# A helical minibinder against a Roseateles cupredoxin domain-containing protein

Target sequence: MTMMMKRRTVLPLVAGLLAAGLTRAQPAPRVIEITAQRFRFTPRVIPLKAGEHVLLKITALDFPHGFFVPDFDKRVDLVPGRAVEFALTAPGPGKLHFLCDNFCGEGHEGMDGYFEVAKA

Starting binder sequence: QLEEIILYKLEQFQQQFRIQMRRLRKQQRKNGKNSEETVKQIKKLKRIMYKQFQEMIYYFFLL

The target is a cupredoxin domain-containing protein from unclassified Roseateles, possibly just one domain of it. The site includes target residues Phe68 to Arg75, a strand carrying His97 and Leu99, and a loop from Cys100 to Met111 that leads into Asp112. The 63-residue binder lays two helices across this surface.

All structures and changes in binding described here are computed, with nothing measured in the lab. Each mutant is made from the best design so far, the incumbent, and compared with it. Target residues are labelled as such, and all others are the binder's.

## Contacts around target Glu109 and Asp71

In silico, the p.Lys46Glu mutant's affinity declines relative to the incumbent. Lys46, on helix 2, hydrogen-bonds to the backbone of target Cys100, His108 and Met111 and rests against target His108 and Glu109. The mutant cannot be placed reliably on the target. Lysine likely donates its bonds to backbone carbonyls, which a negative carboxylate cannot do. Lys46 stays.

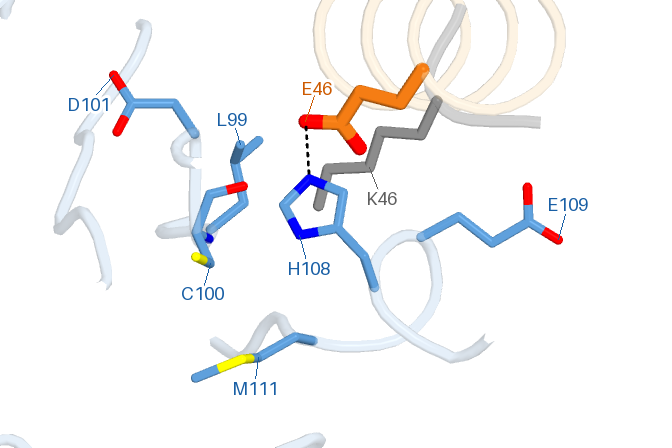
The p.Lys46Glu swap near target Cys100, His108, Glu109 and Met111, with the old side chain gray, the new one orange and target residues blue. These views use one predicted model apiece and draw its polar contacts as dashes; only those that persist from model to model count as bonds in the text.

Note on p.Ser35Gly with p.Lys43Arg: the pair improves predicted affinity for the target. On helix 2, Ser35 touches and hydrogen-bonds to target Asp71, whereas Gly35 bonds to it through the backbone. Arg43 keeps lysine's salt bridge to target Asp112, remains near the like charge of target Arg44, and adds contact with target Glu109.

Elsewhere, Arg25 and Gln28 gain hydrogen bonds to the backbone of target Asp73 and Pro70, respectively, and Lys33 meets target Asp71. Neither swap can be credited alone, and both enter the incumbent.

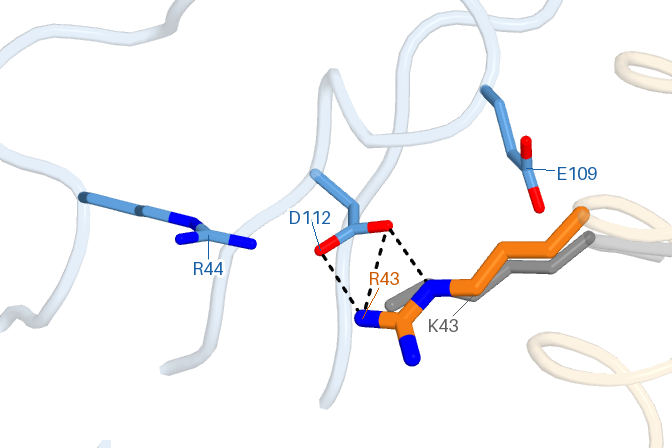
The p.Lys43Arg swap with target Arg44, Glu109 and Asp112.

Probably, p.Gln28Val leaves the modelled binder holding the target less tightly. Gln28, on helix 1, hydrogen-bonds to the backbone of target Pro70, while the shorter, nonpolar valine finds no lasting partner. Arg25 and Arg29 also lose their bonds to target Asp73, although Arg25 escapes the like charge of target Arg75. Glutamine may steady this whole edge of the interface, and it is kept.

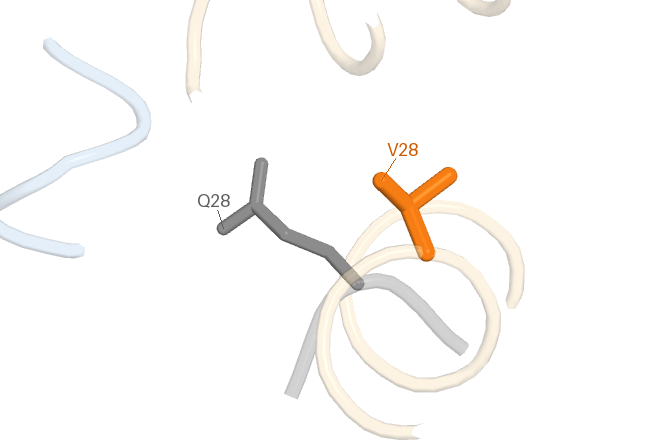
The p.Gln28Val swap, with the old binder laid onto the new pose and no target residue close enough to draw.

Should p.Lys46Asn be adopted, the target is expected to be held far more weakly. In place of lysine's bonds to the target loop's backbone, there is no trustworthy bound arrangement to inspect. Since neutral asparagine fails as well as glutamate, negative charge cannot be the whole explanation. The site seems to need lysine's reach, its positive charge or both, and the swap is dropped.

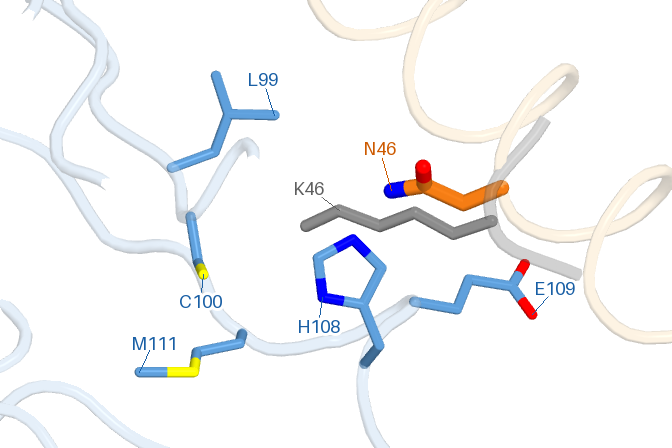
The p.Lys46Asn swap with target Leu99, Cys100, His108, Glu109 and Met111.

## Arginines facing the target loop

The computed affinity of p.Arg18His is on par with the incumbent's. On helix 1, histidine preserves arginine's hydrogen bond to target Asn102 and also leans against that residue, while Lys46 loses its bond to the backbone of target Met111. Either polar side chain appears adequate here, and Arg18 remains.

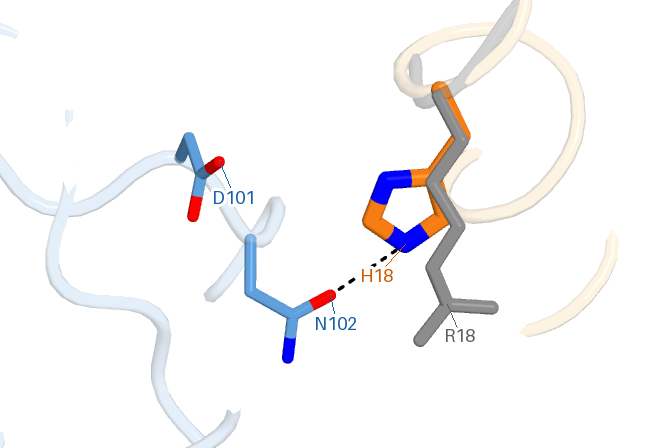
The p.Arg18His swap with target Asp101 and Asn102.

Note on p.Arg47Phe: it weakens predicted affinity. Arg47, on helix 2, lies against target Glu109 and forms a salt bridge with it. Phenylalanine keeps the contact but cannot pair with the charge, which plausibly contributes to the decline. Helix 1 changes too: Phe13 and Phe17 lose target Phe103, Arg25 loses its bond to the backbone of target Asp73, and Arg18 nears the like charge of target Arg75. Arg47 is retained.

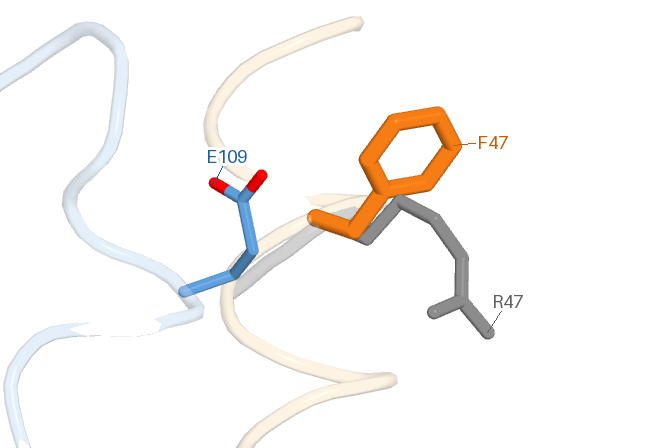
The p.Arg47Phe swap with target Glu109.

## Packing around target Phe103 and His97

The prediction is that p.Tyr50Trp leaves the binder gripping the target more tightly. From helix 2, both rings cover target Phe103, Gly105 and Glu106, so the larger indole may simply fit the same patch more fully. Nearby, the backbone of Lys46 gains a hydrogen bond to target His108, while its bond to target Met111 is lost. Trp50 is carried forward.

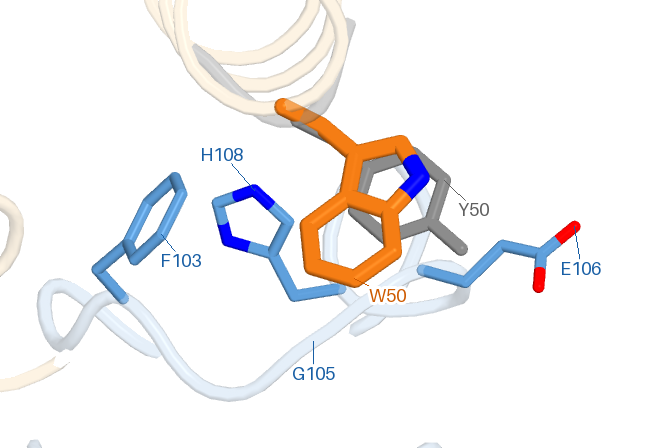
The p.Tyr50Trp swap with target Phe103, Gly105, Glu106 and His108.

With p.Phe17Met adopted, the target is predicted to be held more weakly. The Phe17 ring, on helix 1, spans target Asp101, Asn102 and Phe103, whereas methionine only grazes target His108. Met21 shifts from target Phe68 to target Asp101, Arg25 loses contact with target Arg75, and Gln28 loses its bond to target Pro70. A broad, rigid ring seems to support this loop better than a flexible chain, and Phe17 stays.

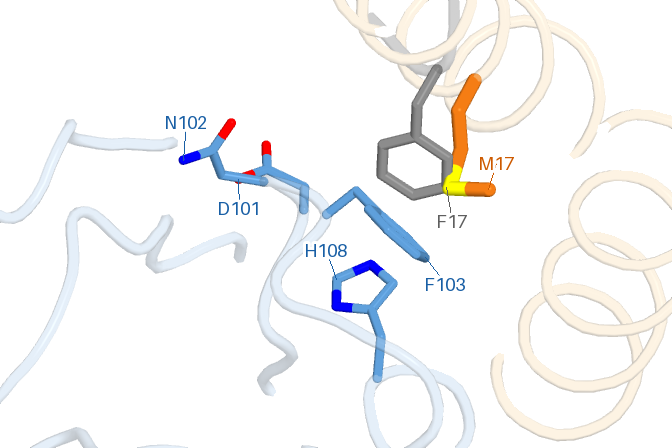
The p.Phe17Met swap with target Asp101, Asn102, Phe103 and His108.

In silico, affinity falls with p.Val39Trp. Val39, on helix 2, sits against target His97. Tryptophan keeps that contact and also touches and hydrogen-bonds to target Asp112, while Lys46 regains its bond to target Met111. However, Phe17, Gln28 and Lys33 lose their packing against target Asn102, Pro70 and Asp71, respectively. The bulky ring may buy local contacts at the expense of the wider fit. The incumbent keeps valine.

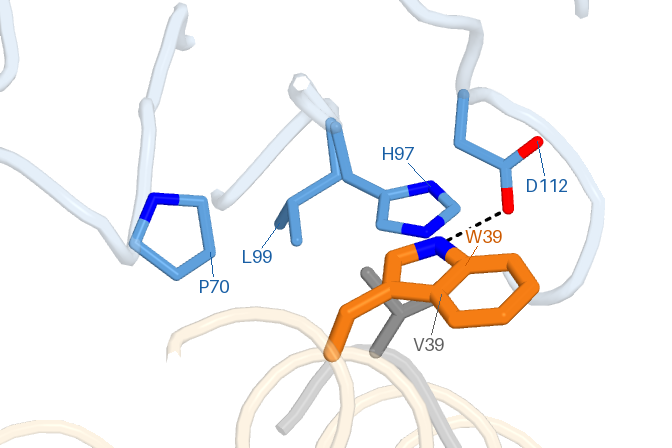
The p.Val39Trp swap with target Pro70, His97, Leu99 and Asp112.

Note on p.Leu10Phe: it raises computed affinity. Leu10, on helix 1, reaches only target Phe103, while phenylalanine extends to target Phe63 and Cys104 as well. An aromatic ring plausibly suits this cluster of target rings and buries more nonpolar surface. Phe10 joins the incumbent.

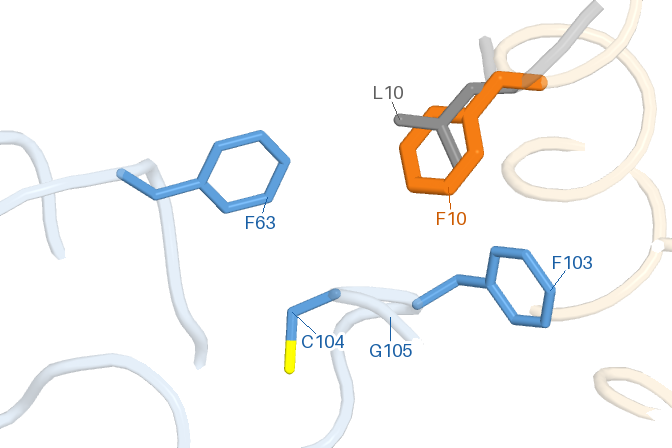
The p.Leu10Phe swap with target Phe63, Phe103, Cys104 and Gly105.

Together, p.Met49Thr and p.Glu55Gln probably leave the modelled binder attached about as tightly. Both lie on helix 2. Threonine touches target Phe103 as methionine does, and position 55 has no persistent target contact in either form. Lys46 recovers its bond to target Met111, while Phe10 loses target Phe63. The effects may be small or may cancel, and neither swap is kept.

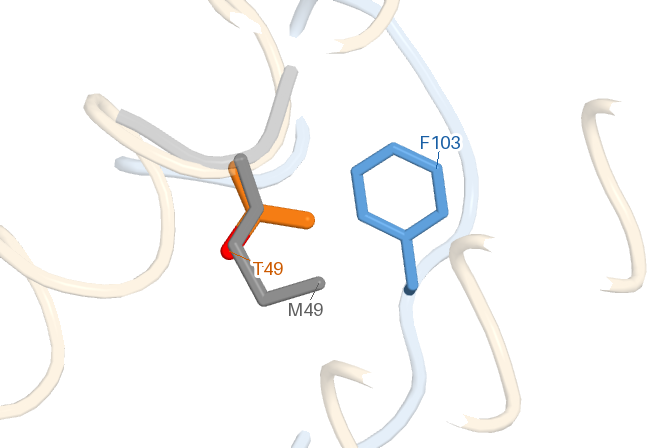
The p.Met49Thr swap with target Phe103.

Should p.Trp50Tyr be adopted, the predicted hold on the target loosens. This reversion touches the same target residues, Phe103, Gly105 and Glu106, so the identity of the partners does not explain the difference. It agrees with the earlier comparison and suggests that the larger ring still helps with Phe10 present. Trp50 remains.

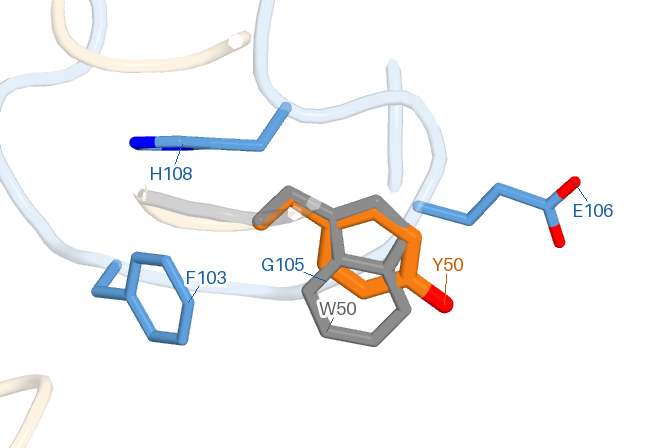
The p.Trp50Tyr swap with target Phe103, Gly105, Glu106 and His108.

## The target's His97–Leu99 strand and the periphery

In silico, the p.Ile42Val mutant's affinity improves over the incumbent. Ile42, on helix 2, contacts target Phe68 and Leu99, while valine, one carbon smaller, keeps only target Leu99. The contacts do not explain the gain, though relief of crowding is one possibility. Val42 is carried forward.

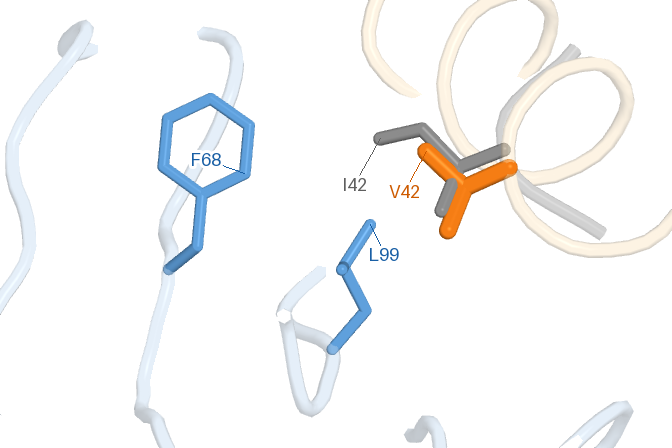
The p.Ile42Val swap with target Phe68 and Leu99.

Note on p.Gln12Asn: it leaves predicted affinity about as it is. Neither amide engages the target steadily from this helix 1 position, which may be why shortening the side chain matters little. Phe10 loses contact with target Phe63 at no evident cost. Gln12 stays.

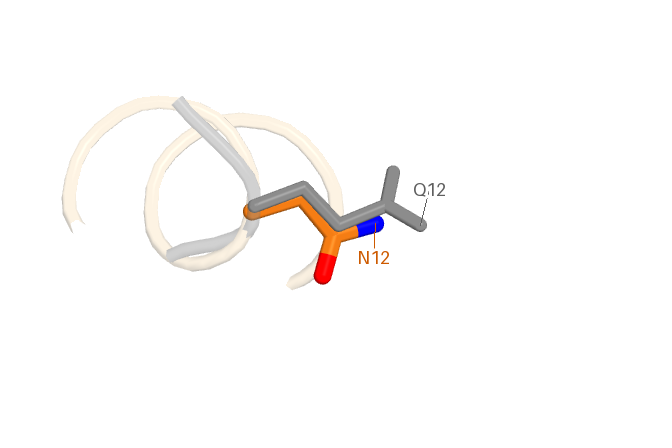
The p.Gln12Asn swap, with no target residue near enough to draw.

The p.Glu36Leu swap is expected to leave binding about as tight as before. Glu36, on helix 2, only brushes target His97, whereas leucine settles against it. Val39 gains target Leu99, and Arg43 trades packing against target Glu109 for a bond to its backbone. Lys46 exchanges its hydrogen bonds with target His108 for bonding to the backbone of target Asn102. These gains and losses appear to balance, and the incumbent is unchanged.

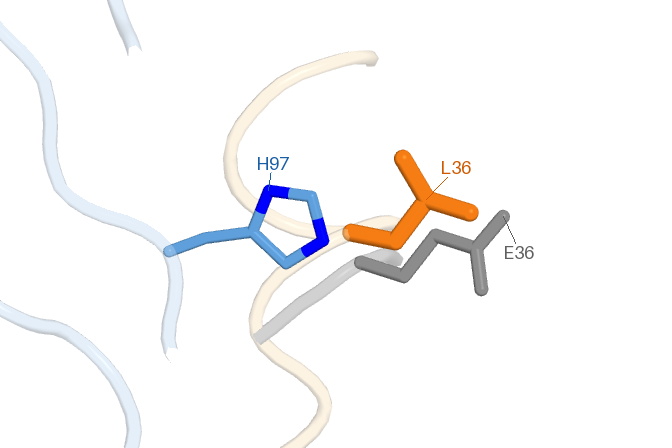
The p.Glu36Leu swap with target His97.

If p.Gly35Gln is adopted, the target is predicted to be held less firmly. Glutamine touches target Asp71 and His97 and hydrogen-bonds to the backbone of target Lys95 and His97, but glycine's backbone bond to target Asp71 disappears. A close approach by the start of helix 2 may be worth more than the added side-chain bonds. Gly35 is retained.

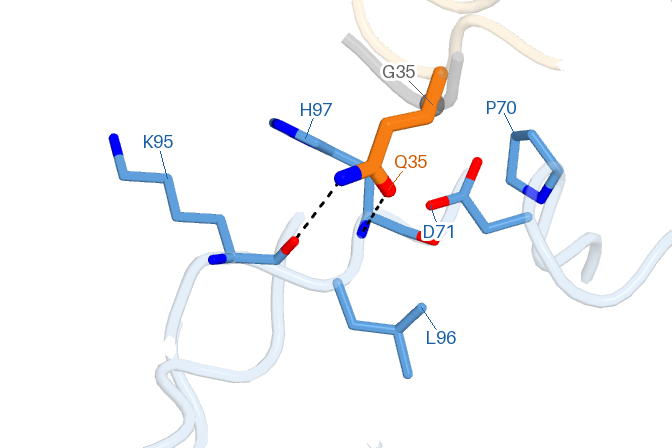
The p.Gly35Gln swap with target Pro70, Asp71, Lys95 and His97.

The computed affinity of p.Phe61Leu roughly matches the incumbent's. Near the end of helix 2, neither side chain makes sustained contact with the target, so this exchange of hydrophobic residues presumably has little bearing on the interface. Phe61 stays.

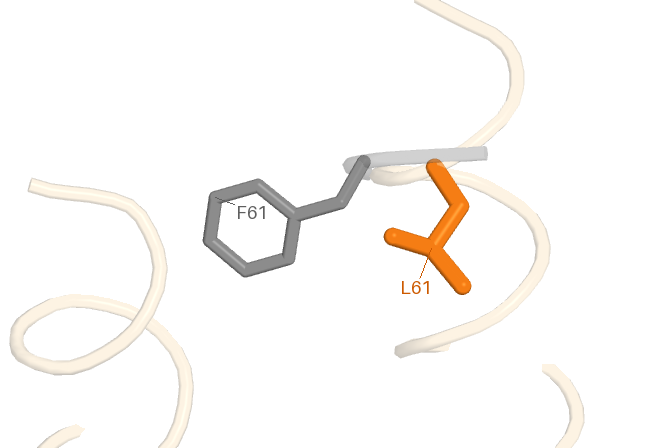
The p.Phe61Leu swap, with no target residue within drawing distance.

## Helix 1 at target Phe68 and Asp101

Note on p.Met21His: it greatly weakens predicted affinity. Both side chains contact target Phe68 and Asp101, and histidine adds a hydrogen bond to the latter. Gln14 gains a bond to target Asn102, but Gln28 lets go of target Pro70, and Lys33 of target Asp71. A rigid, polar ring may fit poorly where flexible, nonpolar methionine sits, disturbing the neighbouring edge. The swap is dropped.

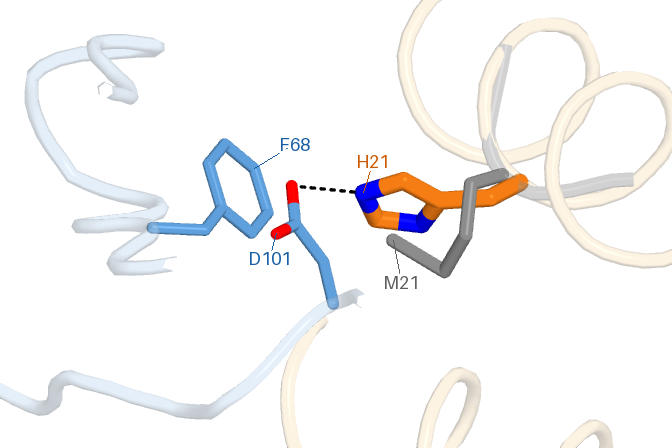
The p.Met21His swap with target Phe68 and Asp101.

## The whole interface

The best design carries p.Leu10Phe, p.Ser35Gly, p.Ile42Val, p.Lys43Arg and p.Tyr50Trp. It is predicted to bind far better than the start, and its interface is modelled with confidence.

Final binder sequence: QLEEIILYKFEQFQQQFRIQMRRLRKQQRKNGKNGEETVKQVRKLKRIMWKQFQEMIYYFFLL

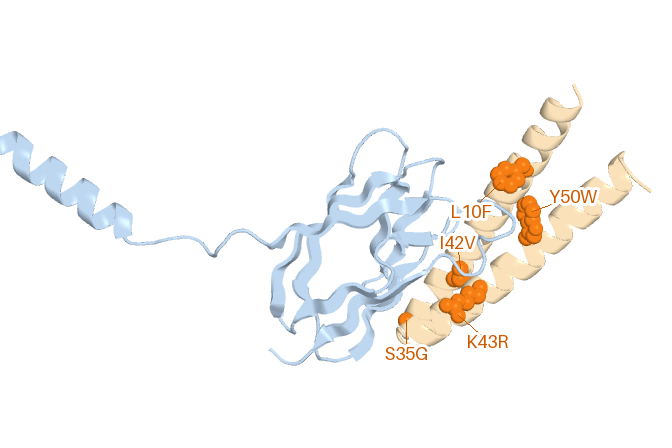
The final complex, with the target pale blue, the binder pale orange and side chains that differ from the start as orange spheres.

## What the target wants from a binder

The predictions favor large aromatic side chains around target Phe103: phenylalanine at binder positions 10 and 17 and tryptophan at 50. Near target Phe68, His97 and Leu99, they favor flexible or compact nonpolar residues, namely Met21, Val39 and Val42.

Among polar contacts, they favor Lys46 against the target loop's backbone, Arg47 paired with target Glu109, and Gln28 reaching target Pro70. Gly35 beside target Asp71 and Arg43 beside target Asp112 are favored as a pair. Positions 12, 18, 36 and 61 tolerate the swaps tried, as do 49 and 55 together.

The swaps most strongly disfavored are asparagine at 46 and histidine at 21. The predictions also argue against glutamate at 46, bulk at 35 or 39, losing the ring at 17, and nonpolar replacements at 28 or 47. A new hydrogen bond is not enough to recommend a swap, particularly when contacts with target Pro70 and Asp71 are lost in exchange.